Client: The target is an S1 RNA-binding domain-containing protein from Coprobacillaceae, possibly just one domain of it. The binder is an antibody Fv.

Target: MEHRVKVGDIIDVTITGIQPYGAFASLPDHSSGLIHISEISDKFVRSVESFVHVGESIRVKVIDIDEVTHQAKLSLKAMHSAKESTKRA

Starting design: VH: QVQLVQSGAEVKKPGASVKVSCKASGYNFTKHPIHWVRQAPGQGLEWMGWILFLFNIKNYAQKFQGRVTMTRDTSISTAYMELSRLRSDDTAVYYCARLVESGPWEDGDDKDYWGQGTLVTVSS VL: DIQMTQSPSSLSASVGDRVTITCRASQSISSYLNWYQQKPGKAPKLLIYAASKLDSGVPSRFSGSGSGTDFTLTISSLQPEDFATYYCQQDDTISYTFGQGTKVEIK

Computed backbone of the complex, before any changes:
């Protein structure tokens, strides 16, 4: 069995589906996850489609794991918020 | 075969609560929200909200904020809608539905699926 | 929530007539608009999704057009089985909205 992802992991995922509320992805351990629309950006996100595309590989942080399905809740904004707050040289 | 099967009709008094169930089968129910839509006699369709089984993610219509609670039990593929502080104008048929999803999917299904409806009658 | 306003609220037409129903959104919803048909005593049935795409099994006399805020459902030649109420519905945002409906009566 592959190493199971856990909360706090930073991983690359592949987008498998896009909906108004978020994007579904496949994870390296062959589980699935969801990037909720609130986790895409700190700015207002009008459309999930303008940020991600099916088949795209993106780096995300695991912020929760569903105990019943073992599927992951993923955050893209956690990867970008620190960069924006520190961009002054 | 996609099926959404709802609990039976209910008669309630004003001020009570009602909880309607919707059992999903025939598809991967964790990836598709269950929507709740009601229709009062002779009236139009009124969207109440949706719940996604995965992470118990939900969104309610503004009108029903504070009175509606959507829950689910993933182990039995069942979604629930509870409406509290019932009034006579809450008398309606309540539908659960998997509505069409226009967004891109690797293997998306572009059909809608509706439960049979649950009549809730609120009378003094 | 996005308001969806249908026009007209009802209409009466003869078999063979061209029927046009409009739907206006309170803000742009791109092409994320669906059309439903509902007959008395039945659950709604999807006709058109993404503004203009016909659901499978729906007769070609039904068509949808529009984008942004203004959308149209057209029945090119009304048939007796088209007596129903029609609803538009937006799925651009996480809070879905139905229009108030348009009742089509066969004269």
């Amino acid at each position: 069995m592959e190493h199971r992802v856990k909360v706090g992991d930073i991983i690359d995922v592949t987008i498998t589906g896009i909906q108004p509320y978020g994007a579904f992805a496949s994870l390296p351990d062959h589980s699935s996850g969801l990037i909720h629309i609130s986790e895409i950006s700190d700015k207002f996100v009008r459309s999930v489609e303008s940020f991600v595309h099916v088949g795209e590989s993106i780096r995300v942080k695991v912020i929760d794991i569903d105990e019943v399905t073992h599927q992951a809740k993923l955050s893209l904004k956690a990867m970008h918020s620190a960069k924006e707050s520190t961009k002054r040289a | 075969q996609v099926q959404l099967v709802q609990s039976g009709a209910e008669v309630k008094k004003p001020g009570a609560s009602v909880k309607v169930s919707c059992k999903a089968s025939g598809y991967n129910f964790t990836k598709h929200p269950i929507h709740w839509v009601r229709q009062a006699p002779g009236q139009g369709l009124e969207w109440m909200g949706w719940i996604l089984f995965l992470f118990n993610i939900k969104n309610y219509a503004q009108k029903f904020q504070g009175r509606v609670t959507m829950t689910r039990d993933t182990s039995i593929s069942t979604a629930y809608m509870e409406l509290s502080r019932l009034r006579s104008d809450d008398t309606a048929v309540y539908y659960c539905a998997r509505l069409v999803e226009s967004g891109p999917w690797e293997d998306g299904d572009d059909k809608d699926y509706w439960g049979q409806g649950t009549l809730v009658t609120v009378s003094s | 929530d996005i308001q969806m306003t249908q026009s007209p609220s009802s209409l009466s037409a003869s078999v063979g007539d061209r029927v046009t129903i409009t739907c206006r959104a309170s803000q742009s919803i791109s092409s994320y608009l669906n059309w439903y048909q509902q007959k008395p005593g039945k659950a709604p049935k999807l006709l058109i999704y993404a503004a203009s795409k016909l659901d499978s099994g729906v007769p070609s006399r039904f068509s949808g057009s529009g984008s942004g805020t203004d959308f149209t459902l057209t029945i090119s030649s009304l048939q007796p089985e088209d007596f129903a109420t029609y609803y538009c519905q937006q799925d651009d945002t996480i809070s879905y909205t139905f229009g108030q409906g348009t009742k089509v009566e066969i004269k």

Where does it sit?

Consultant: Across strands and loops bearing the target's Tyr21 and Phe24, between Thr16 on one side and Asp66 and Lys73 on the other. H: and L: mark the antibody's heavy and light chains, each numbered sequentially; unprefixed residues are the target's. All structures and outcomes here are predicted, not measured. Each trial is compared with the baseline, the best design so far.

Client: H:Pro104 lies against Ile18, Glu49 and Val54, with a backbone hydrogen bond to Ile18. Is H:P104K tolerated without predicted loss of affinity?

Consultant: Yes, predicted affinity even improves, making this the baseline. The lysine only grazes those residues, and light-chain bonds to Arg46 and Glu49 disappear, so the contacts don't explain the gain.

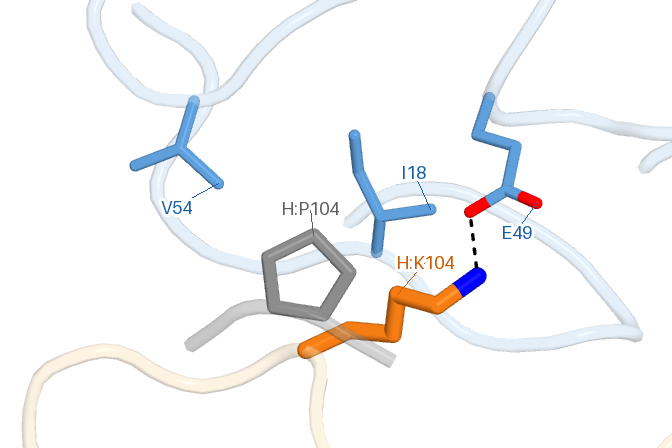
H:P104K near Ile18, Glu49 and Val54, with the old side chain gray, the new one orange and target residues blue. Only one of the repeated predictions is pictured each time, with dashes for its possible hydrogen bonds; the description keeps to bonds found in a majority of the models.

Client: H:Phe55 covers Asp64 to Asp66 and Gln71 to Lys73, H:Glu106 touches Val54, and L:Ile94 touches Tyr21. Is H:F55L/H:E106P/L:I94H predicted to bind better?

Consultant: No, predicted worse, so the baseline stays. H:Pro106 adds Ile18 and L:His94 keeps Tyr21, but H:Leu55 reaches only Gln71 to Lys73. That smaller footprint may matter, though no change is isolated.

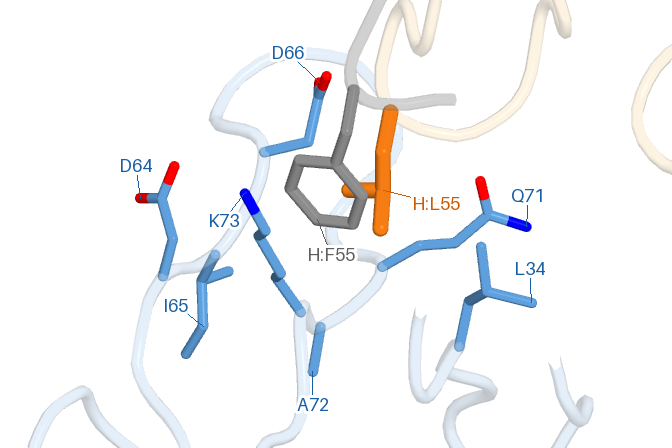
H:F55L beside Asp64, Asp66 and Lys73.

Client: H:Lys31 rests on Phe24. What happens to predicted affinity with H:K31I?

Consultant: It rises, and the change is kept. Isoleucine holds Phe24, which H:Leu52 now also reaches. A bulky nonpolar side chain probably suits that ring better than a flexible, charged one.

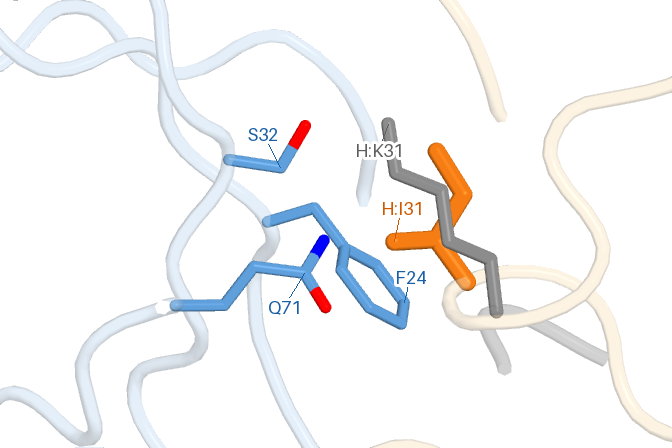
H:K31I with Phe24, Ser32 and Gln71.

Client: H:Pro33 touches Tyr21, H:Ser102 has no steady contact, and H:Glu106 touches Val54 and bonds to Thr16 backbone to backbone. Explain what H:P33E/H:S102G/H:E106L does.

Consultant: It enhances predicted binding, and all three carry forward. H:Glu33 adds a hydrogen bond to Tyr21, H:Leu106 keeps its predecessor's contacts while also nestling against Thr16, and H:Gly102 stays clear of the target. The new bond and nonpolar contact may both help, but credit can't be divided.

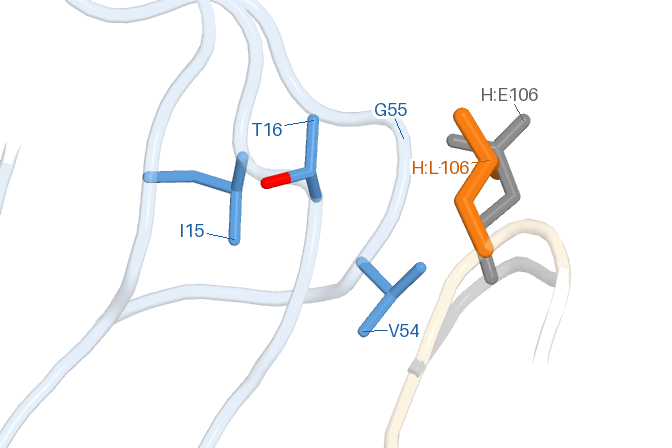
H:E106L with Thr16 and Val54.

Client: H:Glu101 just brushes Gln19. Should H:E101Y be considered a predicted gain in binding?

Consultant: No, it loses binding in the model and is dropped. Tyrosine settles against Gln19 and L:Ile94 reaches Pro20, so added contact alone is no guide.

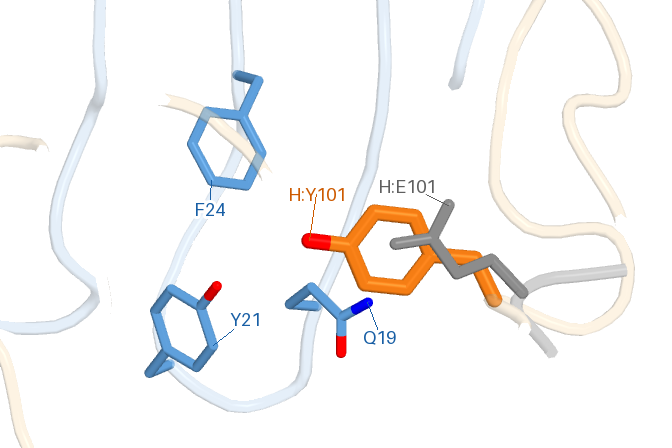
H:E101Y with Gln19, Tyr21 and Phe24.

Client: Unlike H:Glu101 by Gln19, H:Leu99 and H:Gly103 have no lasting target contact. Is H:L99I/H:E101Y/H:G103P predicted to be tolerated?

Consultant: No, predicted affinity drops sharply, and the baseline stands. The tyrosine meets Gln19 and Pro20, while the other two still make no contact. The loss exceeds that of H:E101Y alone, perhaps because proline or the branched isoleucine strains the loop.

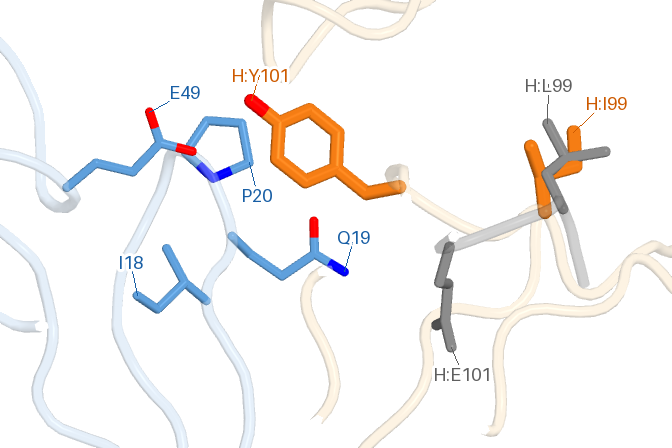
H:E101Y and H:L99I, with Gln19 and Pro20.

Client: L:Ser52 has no steady hold on the target. Is L:S52N predicted to bind better?

Consultant: No, predicted comparable, and it isn't adopted. Asparagine makes no contact either, which likely explains the indifference.

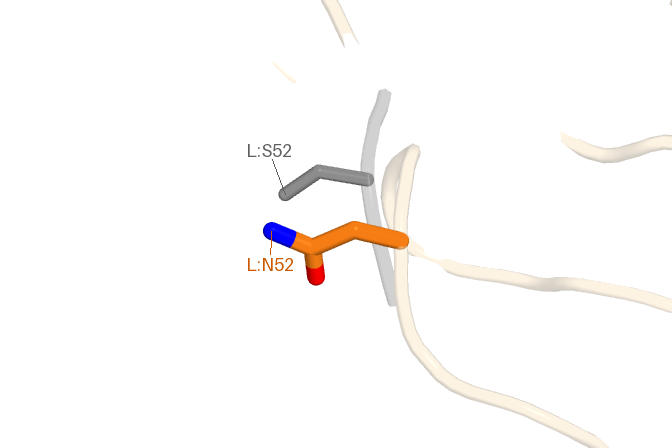
L:S52N, with no target residue close enough to draw.

Client: H:Phe55 now lies on Asp66, Ala72 and Lys73. What happens to predicted affinity with H:F55A?

Consultant: It falls steeply, so phenylalanine stays. The variant can't be placed reliably on the target. A methyl group presumably can't fill in for a ring spanning those residues.

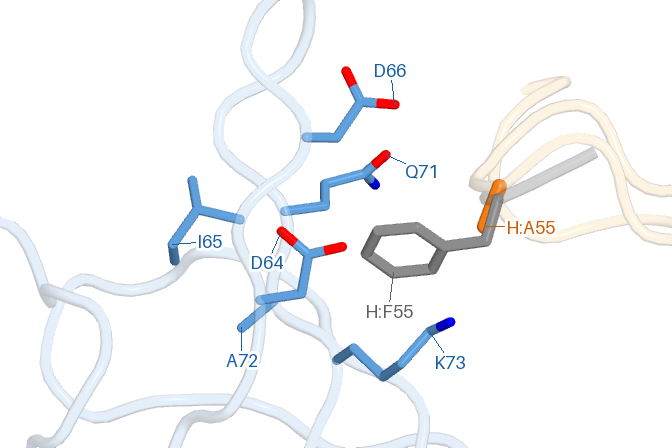
H:F55A overlaid on the baseline pose, near Asp66, Ala72 and Lys73.

Client: Back to H:Glu101, at the edge of Gln19. Explain what H:E101G does.

Consultant: It impairs predicted binding and is set aside. Glycine makes no steady contact. Since larger and smaller replacements both lose, glutamate's charge or its effect on the loop may matter more than its faint contact.

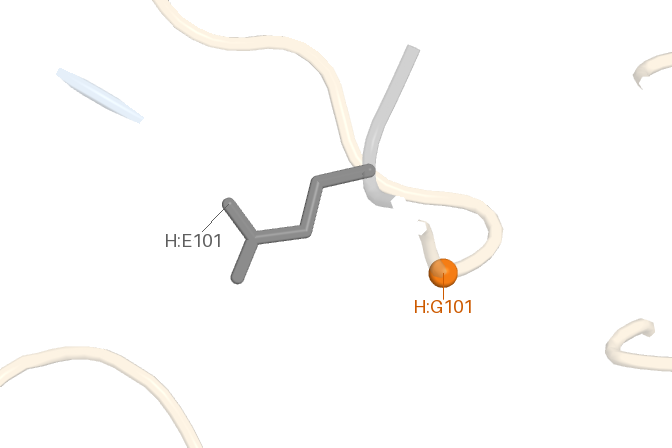
H:E101G, with the old binder overlaid on the new pose and no target residue close enough to draw.

Client: H:Trp50 touches Tyr21, H:Phe55 covers Asp66, Ala72 and Lys73, and H:Leu106 meets Thr16 and Val54. Is H:W50L/H:F55L/H:L106I a predicted gain?

Consultant: No, it loses heavily in the model, leaving the baseline as it is. H:Ile106 preserves the contacts, but H:Leu50 misses Tyr21, H:Leu55 trades Asp66 for Leu34, and H:Ile31 leaves Phe24. Removing two aromatic side chains is a plausible cause, though the effects can't be separated.

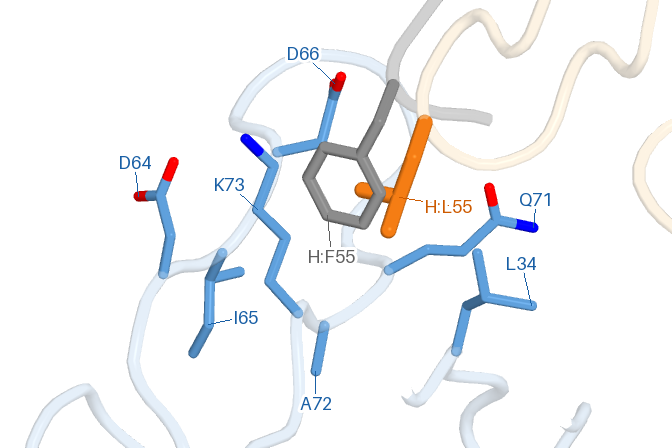
H:F55L with Leu34, Asp66, Ala72 and Lys73.

Client: H:F55Y adds a hydroxyl to the ring over Asp66, Ala72 and Lys73. Is it predicted to be tolerated?

Consultant: No, much predicted affinity is lost, and it is discarded. No dependable binding geometry emerges. The hydroxyl may lack room or a partner, so being aromatic seems insufficient.

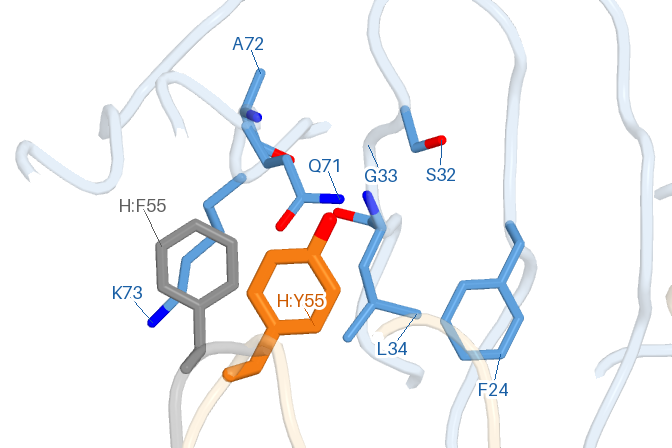
H:F55Y overlaid on the baseline pose, near Leu34, Ala72 and Lys73.

Client: L:Asp55 makes no steady target contact. Is L:D55E predicted to bind better?

Consultant: No, predicted about the same, so the baseline holds. Glutamate keeps the charge and stays off the target. L:Tyr32 regains a hydrogen bond to Glu49, without evident benefit.

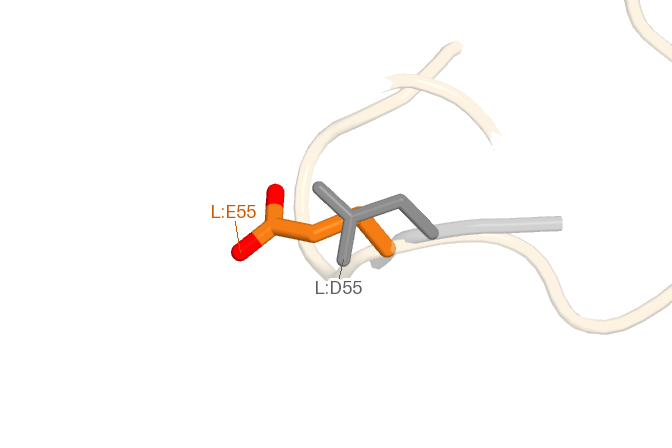
L:D55E, with no target residue close enough to draw.

Client: H:Thr30 hydrogen-bonds to Gln71. What happens to predicted affinity with H:T30M?

Consultant: It falls a long way, and threonine stays. Methionine leans on Thr69 and Gln71 without the bond, and H:Phe55 loses Asp66. This spot probably needs a small polar partner.

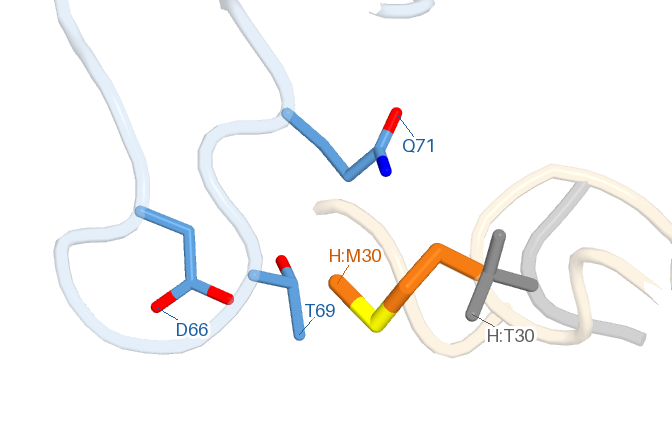
H:T30M with Asp66, Thr69 and Gln71.

Client: H:Leu52 touches both Tyr21 and Phe24. Explain what H:L52I does.

Consultant: It severely impairs predicted binding and isn't kept. The model finds no convincing placement. Isoleucine is the same size but branches nearer the backbone, suggesting that shape matters beside these rings.

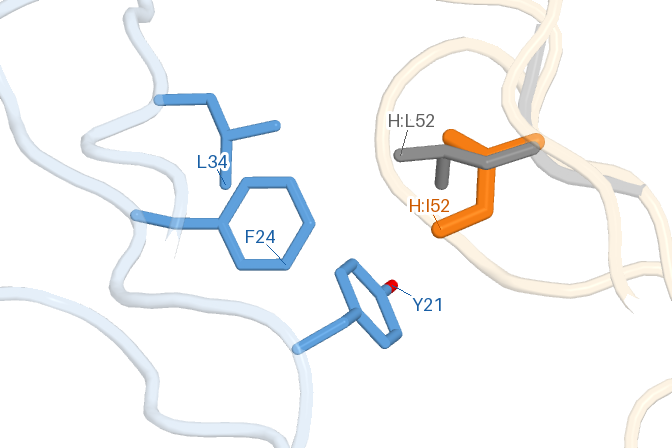
H:L52I overlaid on the baseline pose, with Tyr21, Phe24 and Leu34.

Client: H:F55Q puts an amide where phenylalanine meets Asp66, Ala72 and Lys73. Is that a predicted gain?

Consultant: No, a large predicted loss, so the baseline remains. The complex is too uncertain to read contacts from. Despite its charged residues, this patch seems to prefer a flat nonpolar face.

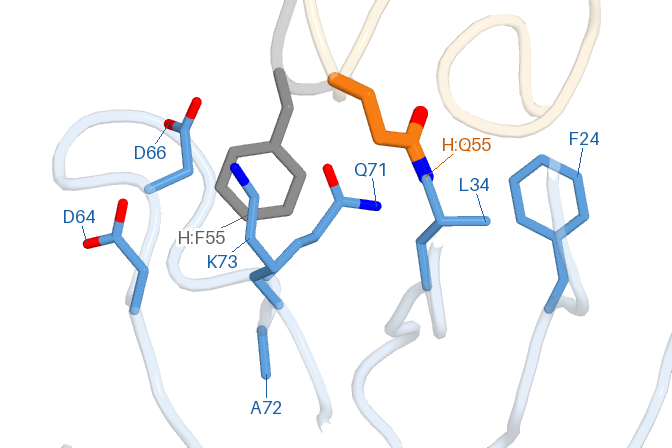
H:F55Q overlaid on the baseline pose, near Asp66, Ala72 and Lys73.

Client: H:Ile31 touches Phe24, H:Phe55 sits on that same patch, and H:Lys104 has a backbone bond to Ile18. Is H:I31L/H:F55Y/H:K104P predicted to be tolerated?

Consultant: No, predicted affinity plunges, and none is retained. Its placement is unreliable. H:F55Y alone does as much, so this says little about the other two.

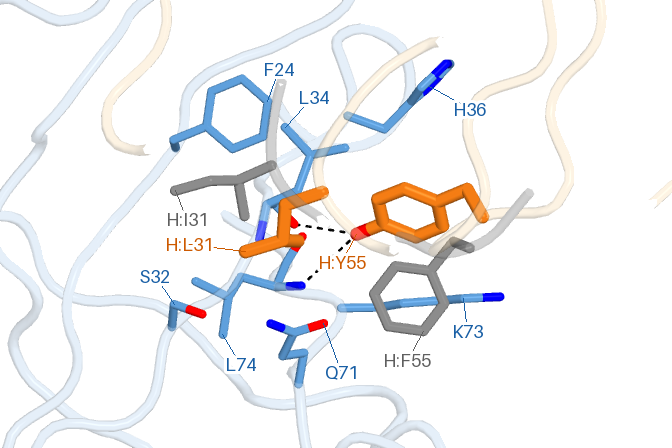
H:F55Y and H:I31L, with Phe24, Leu34 and Lys73.

Client: H:I31V shortens the side chain resting on Phe24. Is it predicted to bind better?

Consultant: No, predicted worse, so isoleucine stays. Valine still reaches Phe24 but, one carbon smaller, probably covers it less well.

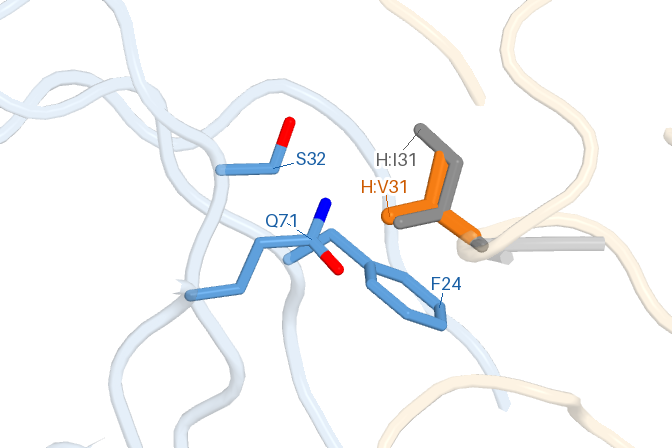
H:I31V with Phe24, Ser32 and Gln71.

Client: Which design is best overall?

Consultant: The one carrying H:K31I/H:P33E/H:S102G/H:P104K/H:E106L. It is predicted to bind far better than the start, through a confidently modelled interface.

Final design: VH: QVQLVQSGAEVKKPGASVKVSCKASGYNFTIHEIHWVRQAPGQGLEWMGWILFLFNIKNYAQKFQGRVTMTRDTSISTAYMELSRLRSDDTAVYYCARLVEGGKWLDGDDKDYWGQGTLVTVSS VL: DIQMTQSPSSLSASVGDRVTITCRASQSISSYLNWYQQKPGKAPKLLIYAASKLDSGVPSRFSGSGSGTDFTLTISSLQPEDFATYYCQQDDTISYTFGQGTKVEIK

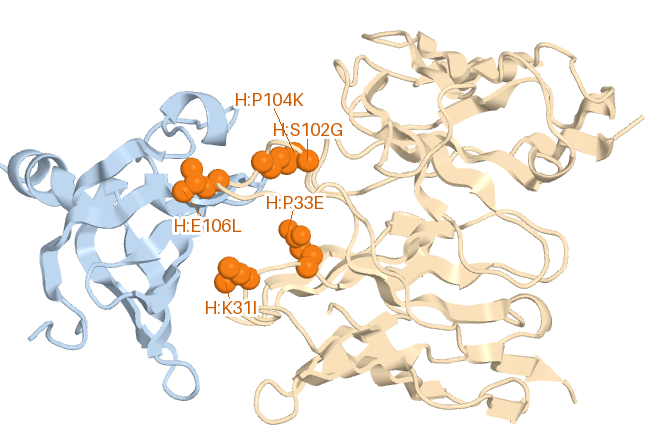
The final complex, target pale blue and binder pale orange, with side chains that differ from the start as orange spheres.

Client: So what does this target want?

Consultant: The predictions favor a heavy-chain grip. Around Tyr21 and Phe24, they favor well-fitted nonpolar side chains, H:Ile31 and H:Leu52, with H:Trp50 and H:Trp105 alongside. They want H:Phe55 over Asp66, Ala72 and Lys73, and H:Thr30 bonded to Gln71. H:Lys104 and H:Leu106 make backbone bonds to Ile18 and Thr16, and H:Glu33 bonds to Tyr21, though the last two changes win only within a group.

They disfavor smaller or more polar replacements for H:Phe55, even tyrosine, as well as methionine at H:30, valine at H:31, isoleucine at H:52, and tyrosine or glycine for H:Glu101. Conservative light-chain changes away from the target offer no predicted gain.